Tuning a minibinder against a Ferrovibrio thioesterase domain-containing protein

The target was a thioesterase domain-containing protein from Ferrovibrio, possibly just one domain of it, with this sequence: MTQRRTPSSPVPAGFITLPPVSKFFATLGRVYVRDEGGTAPPVYGLHVRPKHANRHGTGHGGFLATLADTFMAAFIRHQQPVVETMWTTQLTMDYRRPVPMGAWLECHLTDLQVEGDILTVQCELRVGALVTNRAGASFKIATRRDR

Its binding site consisted mostly of loops, with nonpolar residues beside a positively charged patch. The starting design was an 84-residue minibinder: MERISLLEWVDIELADDDEDLEELLAELESMLRAKQNPDSPGGLGRVYRYVSIPEIERAIRIVRREIARERAAERRRSRRRRRR

Structure prediction before any mutation:
Amino acid sequence: MTQRRTPSSPVPAGFITLPPVSKFFATLGRVYVRDEGGTAPPVYGLHVRPKHANRHGTGHGGFLATLADTFMAAFIRHQQPVVETMWTTQLTMDYRRPVPMGAWLECHLTDLQVEGDILTVQCELRVGALVTNRAGASFKIATRRDR
Amino acid sequence: MERISLLEWVDIELADDDEDLEELLAELESMLRAKQNPDSPGGLGRVYRYVSIPEIERAIRIVRREIARERAAERRRSRRRRRR
């Protein structure tokens, strides 16, 4: 018997490949999205690979902060499509549990508030049912109708 | 703000030493099927709205070519070992 039993792609059902919107986004690795339909925010996910590790073999704190910042910006693009440009003005990370190598890591939006040209976003990074990180950020935005 | 093209993304993936090219090909083929089937479930139109079918098809050709190059290189290494 010479057949291959299992595909090498263990991405959970419902997730599809998310083409990166920038070169920096592309450097994070292969990112996936699950669209929840309607007005619900999506869920972002990826596998944590050896190149993402700190010296102790768990997810590097800087990498996790980069993911949170990037995904919070992606939530804004999804939820507020009139936004043309944005940049991070504040990022806060709470490191609650280490992220093991090979883990499927998900990012879930927990709050999005709009006040003029400032958006504040909160999210959680999760491995299964466990919240590994909580994050918050503020973004300054510009839109077409920003006059 | 400049958007990265699908082809620029493929170039980044090809440069990654940890990249599984057969997995990348399968994902591009899945993306093509999603674009060709307007009844695809979920928000696929929203996720893939900036990517065209010709762009996906070109990306697939590039990745297939790279896979073929890697297979040919492995066959040459095997022959060199047998010639001892």

All structures and binding effects described here were computed, and none was measured.

In the starting model, binder I4, W9, L44, V47 and Y48 covered the target stretch from I16 to K23. Acidic binder side chains formed salt bridges, or pairs of opposite charges, with target R30 and K51. Each candidate was made from the current lead, the best design up to that point, and compared with it. All changes were to the binder.

The first candidate carried R3L, replacing a loop arginine that only grazed target V21. It was predicted to bind about as tightly as the starting design, which remained the current lead. The leucine rested against target V21, while binder Y48 lost its packing on target T17. An added nonpolar contact need not bring a net gain.

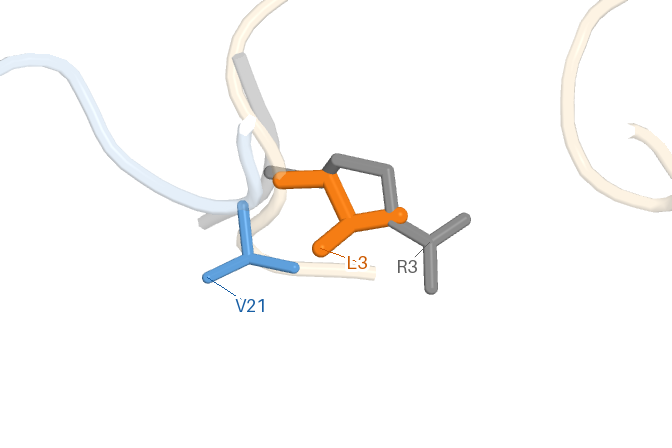
R3L beside target V21, with the old side chain in gray, the new one in orange and the target in blue. Only one of the repeated predictions is pictured each time, with dashes for its possible hydrogen bonds; a bond that most other predictions lack is treated as absent in the text.

L24F changed a leucine in the binder's second helix that lay against target R30. The candidate was predicted to bind more tightly and became the current lead. The phenylalanine also lay against R30, and new contacts joined binder W9 to target P19 and binder D18 to target P50. A flat aromatic ring can offer an arginine a broader surface than a branched leucine does, which may explain the gain.

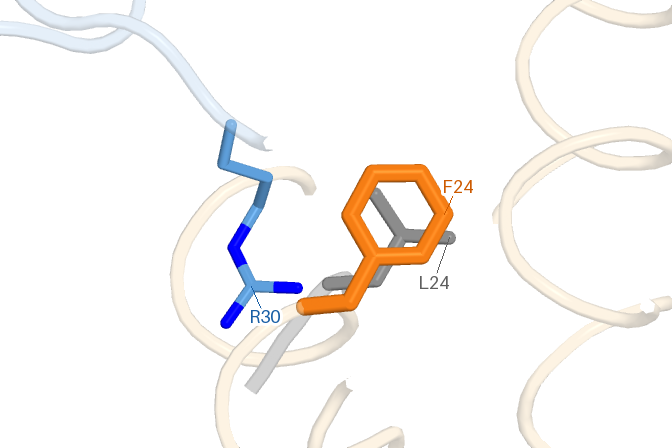
L24F beside target R30.

W9N/E19T replaced a first-helix tryptophan that covered target T17, P19 and P20, and a loop glutamate paired with target R30. Predicted binding was about the same, and neither change was kept. The asparagine made no lasting contact, the threonine leaned on target R30, and the binder sat on the target differently. That rearrangement may have compensated for the lost contacts, so the result said little about their worth in the earlier arrangement.

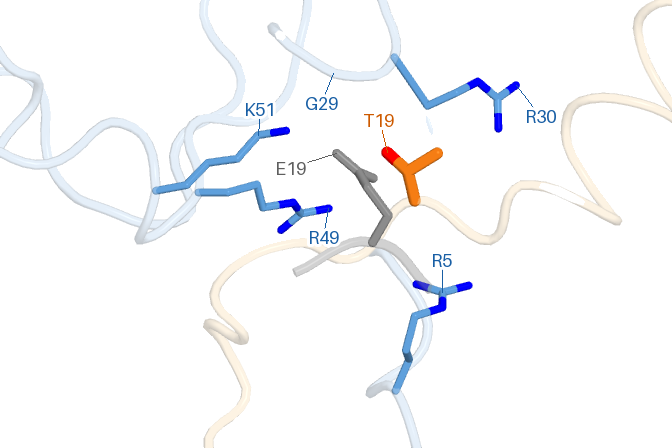
E19T with target R5, R30, R49 and K51.

E19Y/Y48A changed the same glutamate, the partner of target R30, along with a third-helix tyrosine that touched target I16 and P19 and hydrogen-bonded to the backbone of target T17. This candidate was predicted to bind more weakly and was set aside. It could not be placed reliably on the target, leaving no new contacts to interpret. Losing the charge pair, the tyrosine's interactions or both could have been responsible.

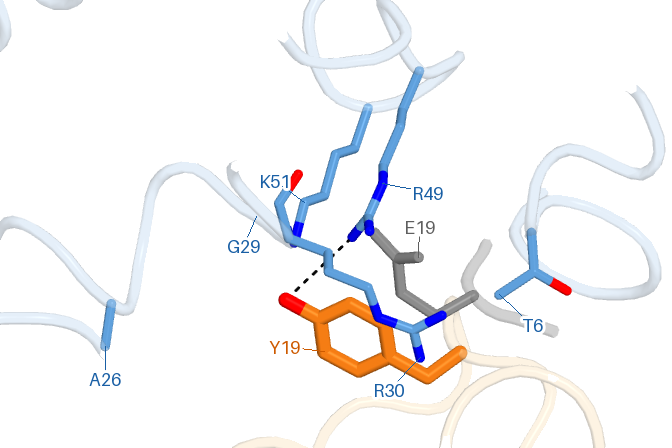
E19Y with target A26, R30, R49 and K51.

In R3D/E27D, the old arginine rested on target V21, while the old glutamate, in the second helix, hydrogen-bonded to target T17 and Y32 and lay against the latter. The pair was predicted to bind more tightly, and both changes entered the current lead. Binder D3 hardly reached V21. Binder D27 kept the hydrogen bond to target Y32, packed against it and T17, and formed a salt bridge with target R30. Binder D18 also engaged target R49. The shorter acid may have positioned its charge better, though the two changes were not tested separately.

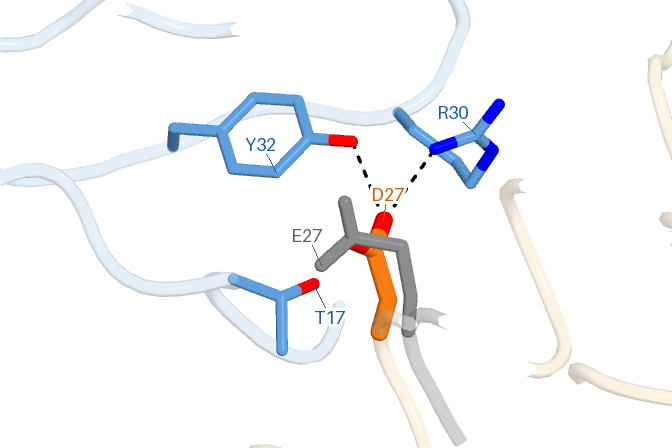
E27D with target T17, R30 and Y32.

F24M exchanged the ring lying on target R30 for a flexible methionine. The result was predicted to bind far more weakly, so F24 stayed. The methionine scarcely met R30, and packing was lost between binder W9 and target P19 and between binder Y48 and target T17. The rigid ring had probably helped seat the neighboring interface as well.

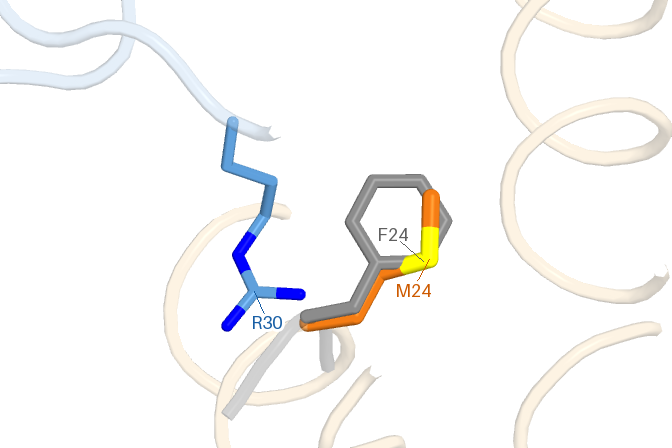
F24M beside target R30.

F24W put a larger ring in place of the same phenylalanine against target R30. It was predicted to bind more weakly and was dropped. The tryptophan still touched R30, and binder E8 gained a salt bridge with target K23, but binder D20 left target R5. These contacts did not clearly explain the outcome. Taken together, the variants suggested that this spot suited a ring of phenylalanine's size.

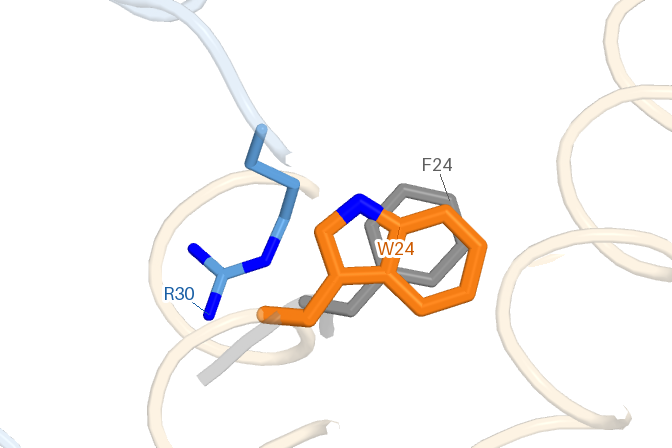
F24W beside target R30.

D16F/D17E altered the loop between the binder's first and second helices. There, D16 formed salt bridges with target R49 and K51, while its neighbor D17 only brushed target Q3 and R4. The candidate was predicted to bind more weakly, leaving the current lead in place. The phenylalanine lay on target T27, the glutamate barely reached target Q3, and binder D18 lost its hold on target R49. Removing an acid from this positive patch seemed the likelier cause, although it was not isolated.

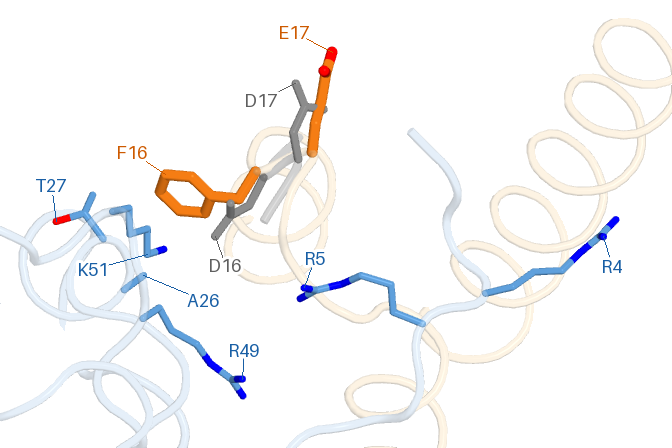
D16F/D17E with target R4, T27, R49 and K51.

E23D shortened a second-helix glutamate that paired with target R30. Predicted binding hardly moved, and E23 was retained. The aspartate fell almost out of reach of R30, and binder D18 lost its salt bridge to target R49. Binder E19 and D27 also served target R30, which may have made this charge pair dispensable.

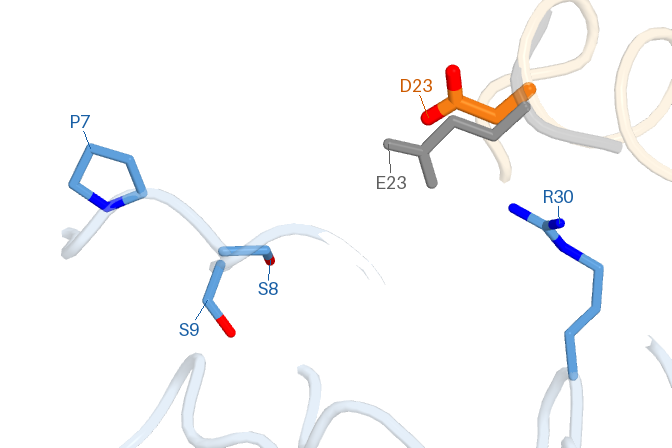
E23D with target P7, S8, S9 and R30.

L21H/D27V changed two second-helix residues: a leucine with no consistent target contact, and the aspartate that engaged target T17, R30 and Y32. The design was predicted to bind far more weakly and was discarded. The histidine found no steady partner, the valine touched only target T17, and the binder shifted. Valine's side chain can form neither a salt bridge nor a hydrogen bond, a plausible reason for the loss, though the histidine might also have disturbed the binder's own packing.

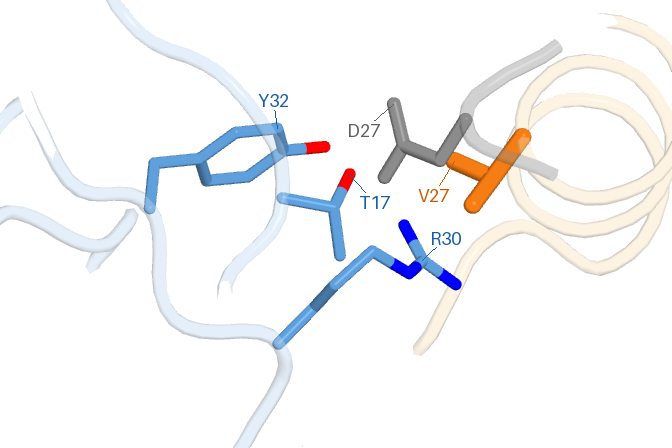
D27V with target T17, R30 and Y32.

W9I/E19W replaced the tryptophan on target P19 and P20 and the glutamate that now bridged target R30 and R49. This candidate was predicted to bind much more weakly, and the current lead stood. The model gave it no dependable position on the target. A broad ring and a negative charge had been removed from their sites together, so this candidate alone could not separate their effects.

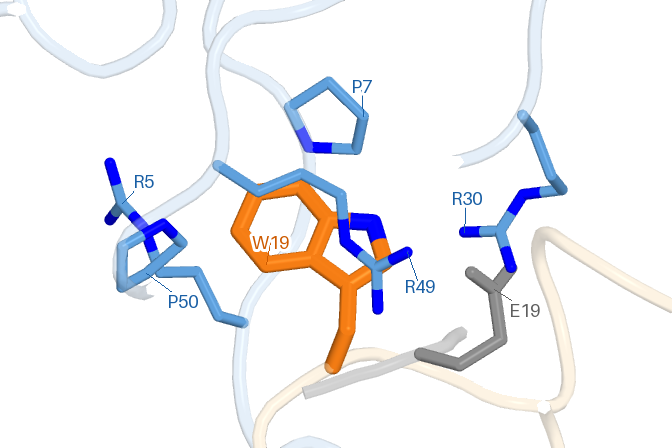
E19W with target R5, P7, R30, R49 and P50.

D20L changed a loop aspartate that lay against target R5 without a salt bridge. It was predicted to bind more tightly and became the current lead. The leucine packed against both R5 and P7 of the target. Nearby, binder D18 gained a salt bridge with target R5, and binder D16 and D18 settled against target K51. Leucine probably suited the proline ring and the hydrocarbon part of the arginine, leaving neighboring acids to meet the charge.

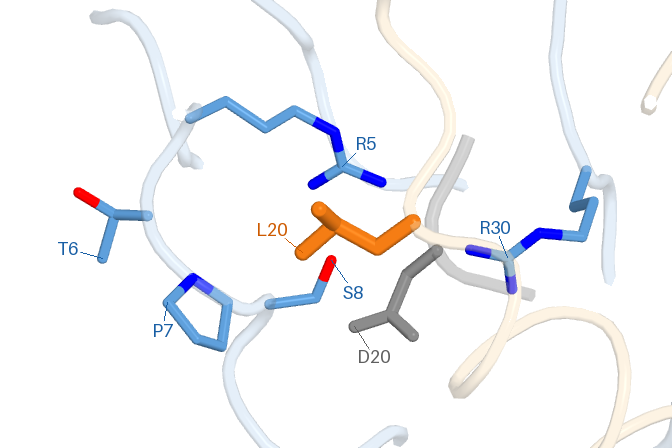
D20L with target R5, T6, P7, S8 and R30.

E19S/L20D replaced the glutamate paired with target R5, R30 and R49, and returned the leucine on target R5 and P7 to aspartate. The combination was predicted to bind more weakly and was not kept. The serine hydrogen-bonded to target R30 and, through its backbone, to target R5. The aspartate made backbone-mediated hydrogen bonds with target S8 and R30. These apparently did not repay the lost salt bridges and nonpolar packing, though the serine's share was uncertain.

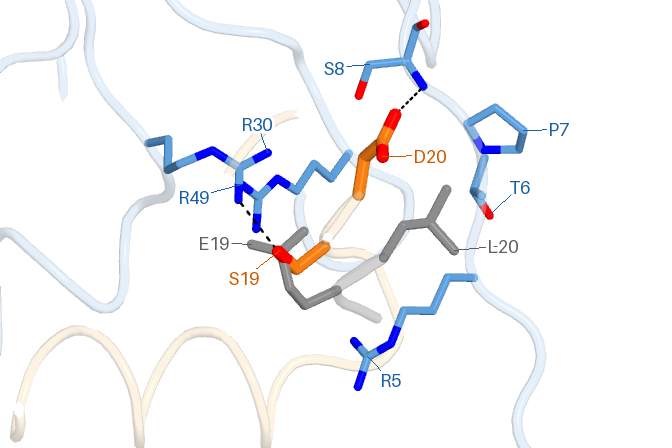
E19S/L20D with target R5, P7, S8, R30 and R49.

D18S/Y48F changed a loop aspartate that paired with target R5 and R49 and touched target K51. It also removed the hydroxyl of the tyrosine that covered target I16, T17 and P19 and hydrogen-bonded to the T17 backbone. The candidate was predicted to bind far more weakly and was rejected. The serine's backbone bonded to target T6 instead, while the phenylalanine kept target I16 and P19 but lost T17. Either the missing charge or the missing hydroxyl could have mattered.

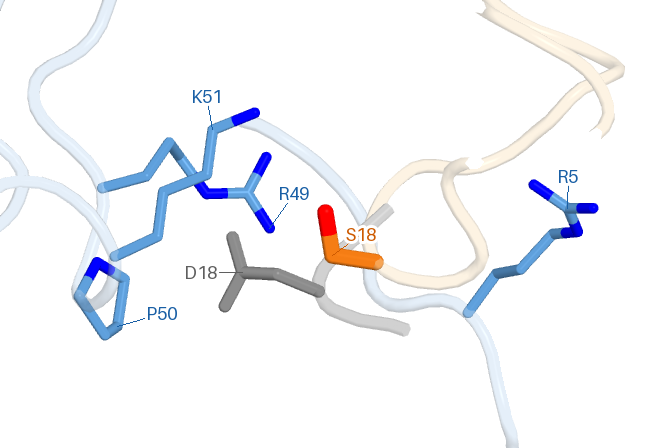
D18S with target R5, R49, P50 and K51.

L20K put lysine in place of the leucine resting on target R5 and P7. It was predicted to bind more weakly, so the leucine remained. The lysine made only a backbone hydrogen bond to target R30, and binder D16 lost its salt bridge to target R49. Both charges had now fared worse than leucine here, suggesting a preference for nonpolar packing.

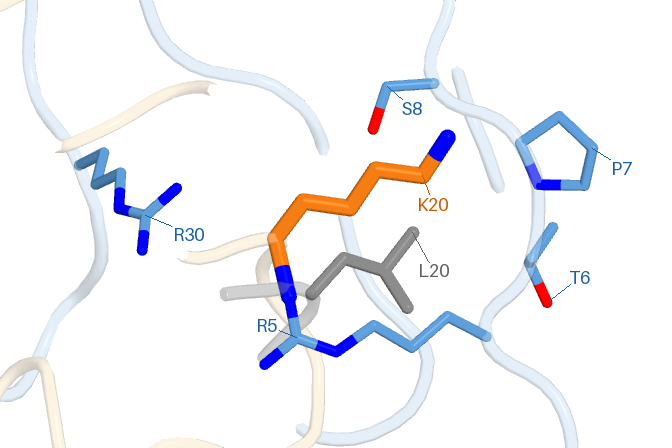
L20K with target R5, P7, S8 and R30.

W9I changed only the tryptophan spanning target T17, P19 and P20. This design was predicted to bind far more weakly and was not adopted. No trustworthy binding arrangement emerged, probably because isoleucine could not cover the prolines as the broad ring had. This change alone could therefore have accounted for the W9I/E19W result. Tryptophan was not an absolute requirement, since W9N/E19T had held level, but that candidate came from an earlier lead and sat differently.

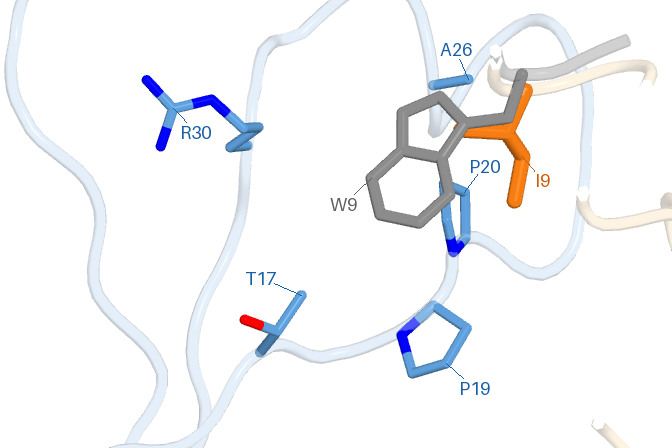
W9I with target T17, P19, P20, A26 and R30.

The best design overall carried R3D/D20L/L24F/E27D. It had a confidently modelled interface and was predicted to bind far more tightly than the starting design. Its sequence was: MEDISLLEWVDIELADDDELLEEFLADLESMLRAKQNPDSPGGLGRVYRYVSIPEIERAIRIVRREIARERAAERRRSRRRRRR

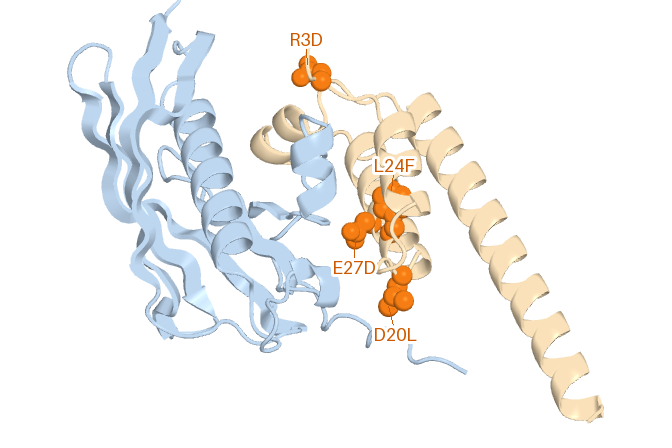
The whole final complex, with the target in pale blue, the binder in pale orange and side chains that differ from the start as orange spheres.

The predictions favored a binder that covered the target's I16 to P20 stretch with aromatic rings and met its positive patch with acids. The clearest evidence, from single changes, supported tryptophan at binder position 9 against target P19 and P20, phenylalanine at 24 against target R30, and leucine at 20 against target R5 and P7. Paired changes gave less direct support for aspartate at binder position 27 beside target R30 and Y32, tyrosine at 48 reaching the target T17 backbone, and acids at 16, 18 and 19 facing target R5, R30, R49 and K51. Binder positions 3 and 23 tolerated the changes tried. The predictions argued against isoleucine at 9, methionine or tryptophan at 24, and either charge at 20. More tentatively, they also disfavored removing the acids at 16, 18 or 27, or the tyrosine at 48.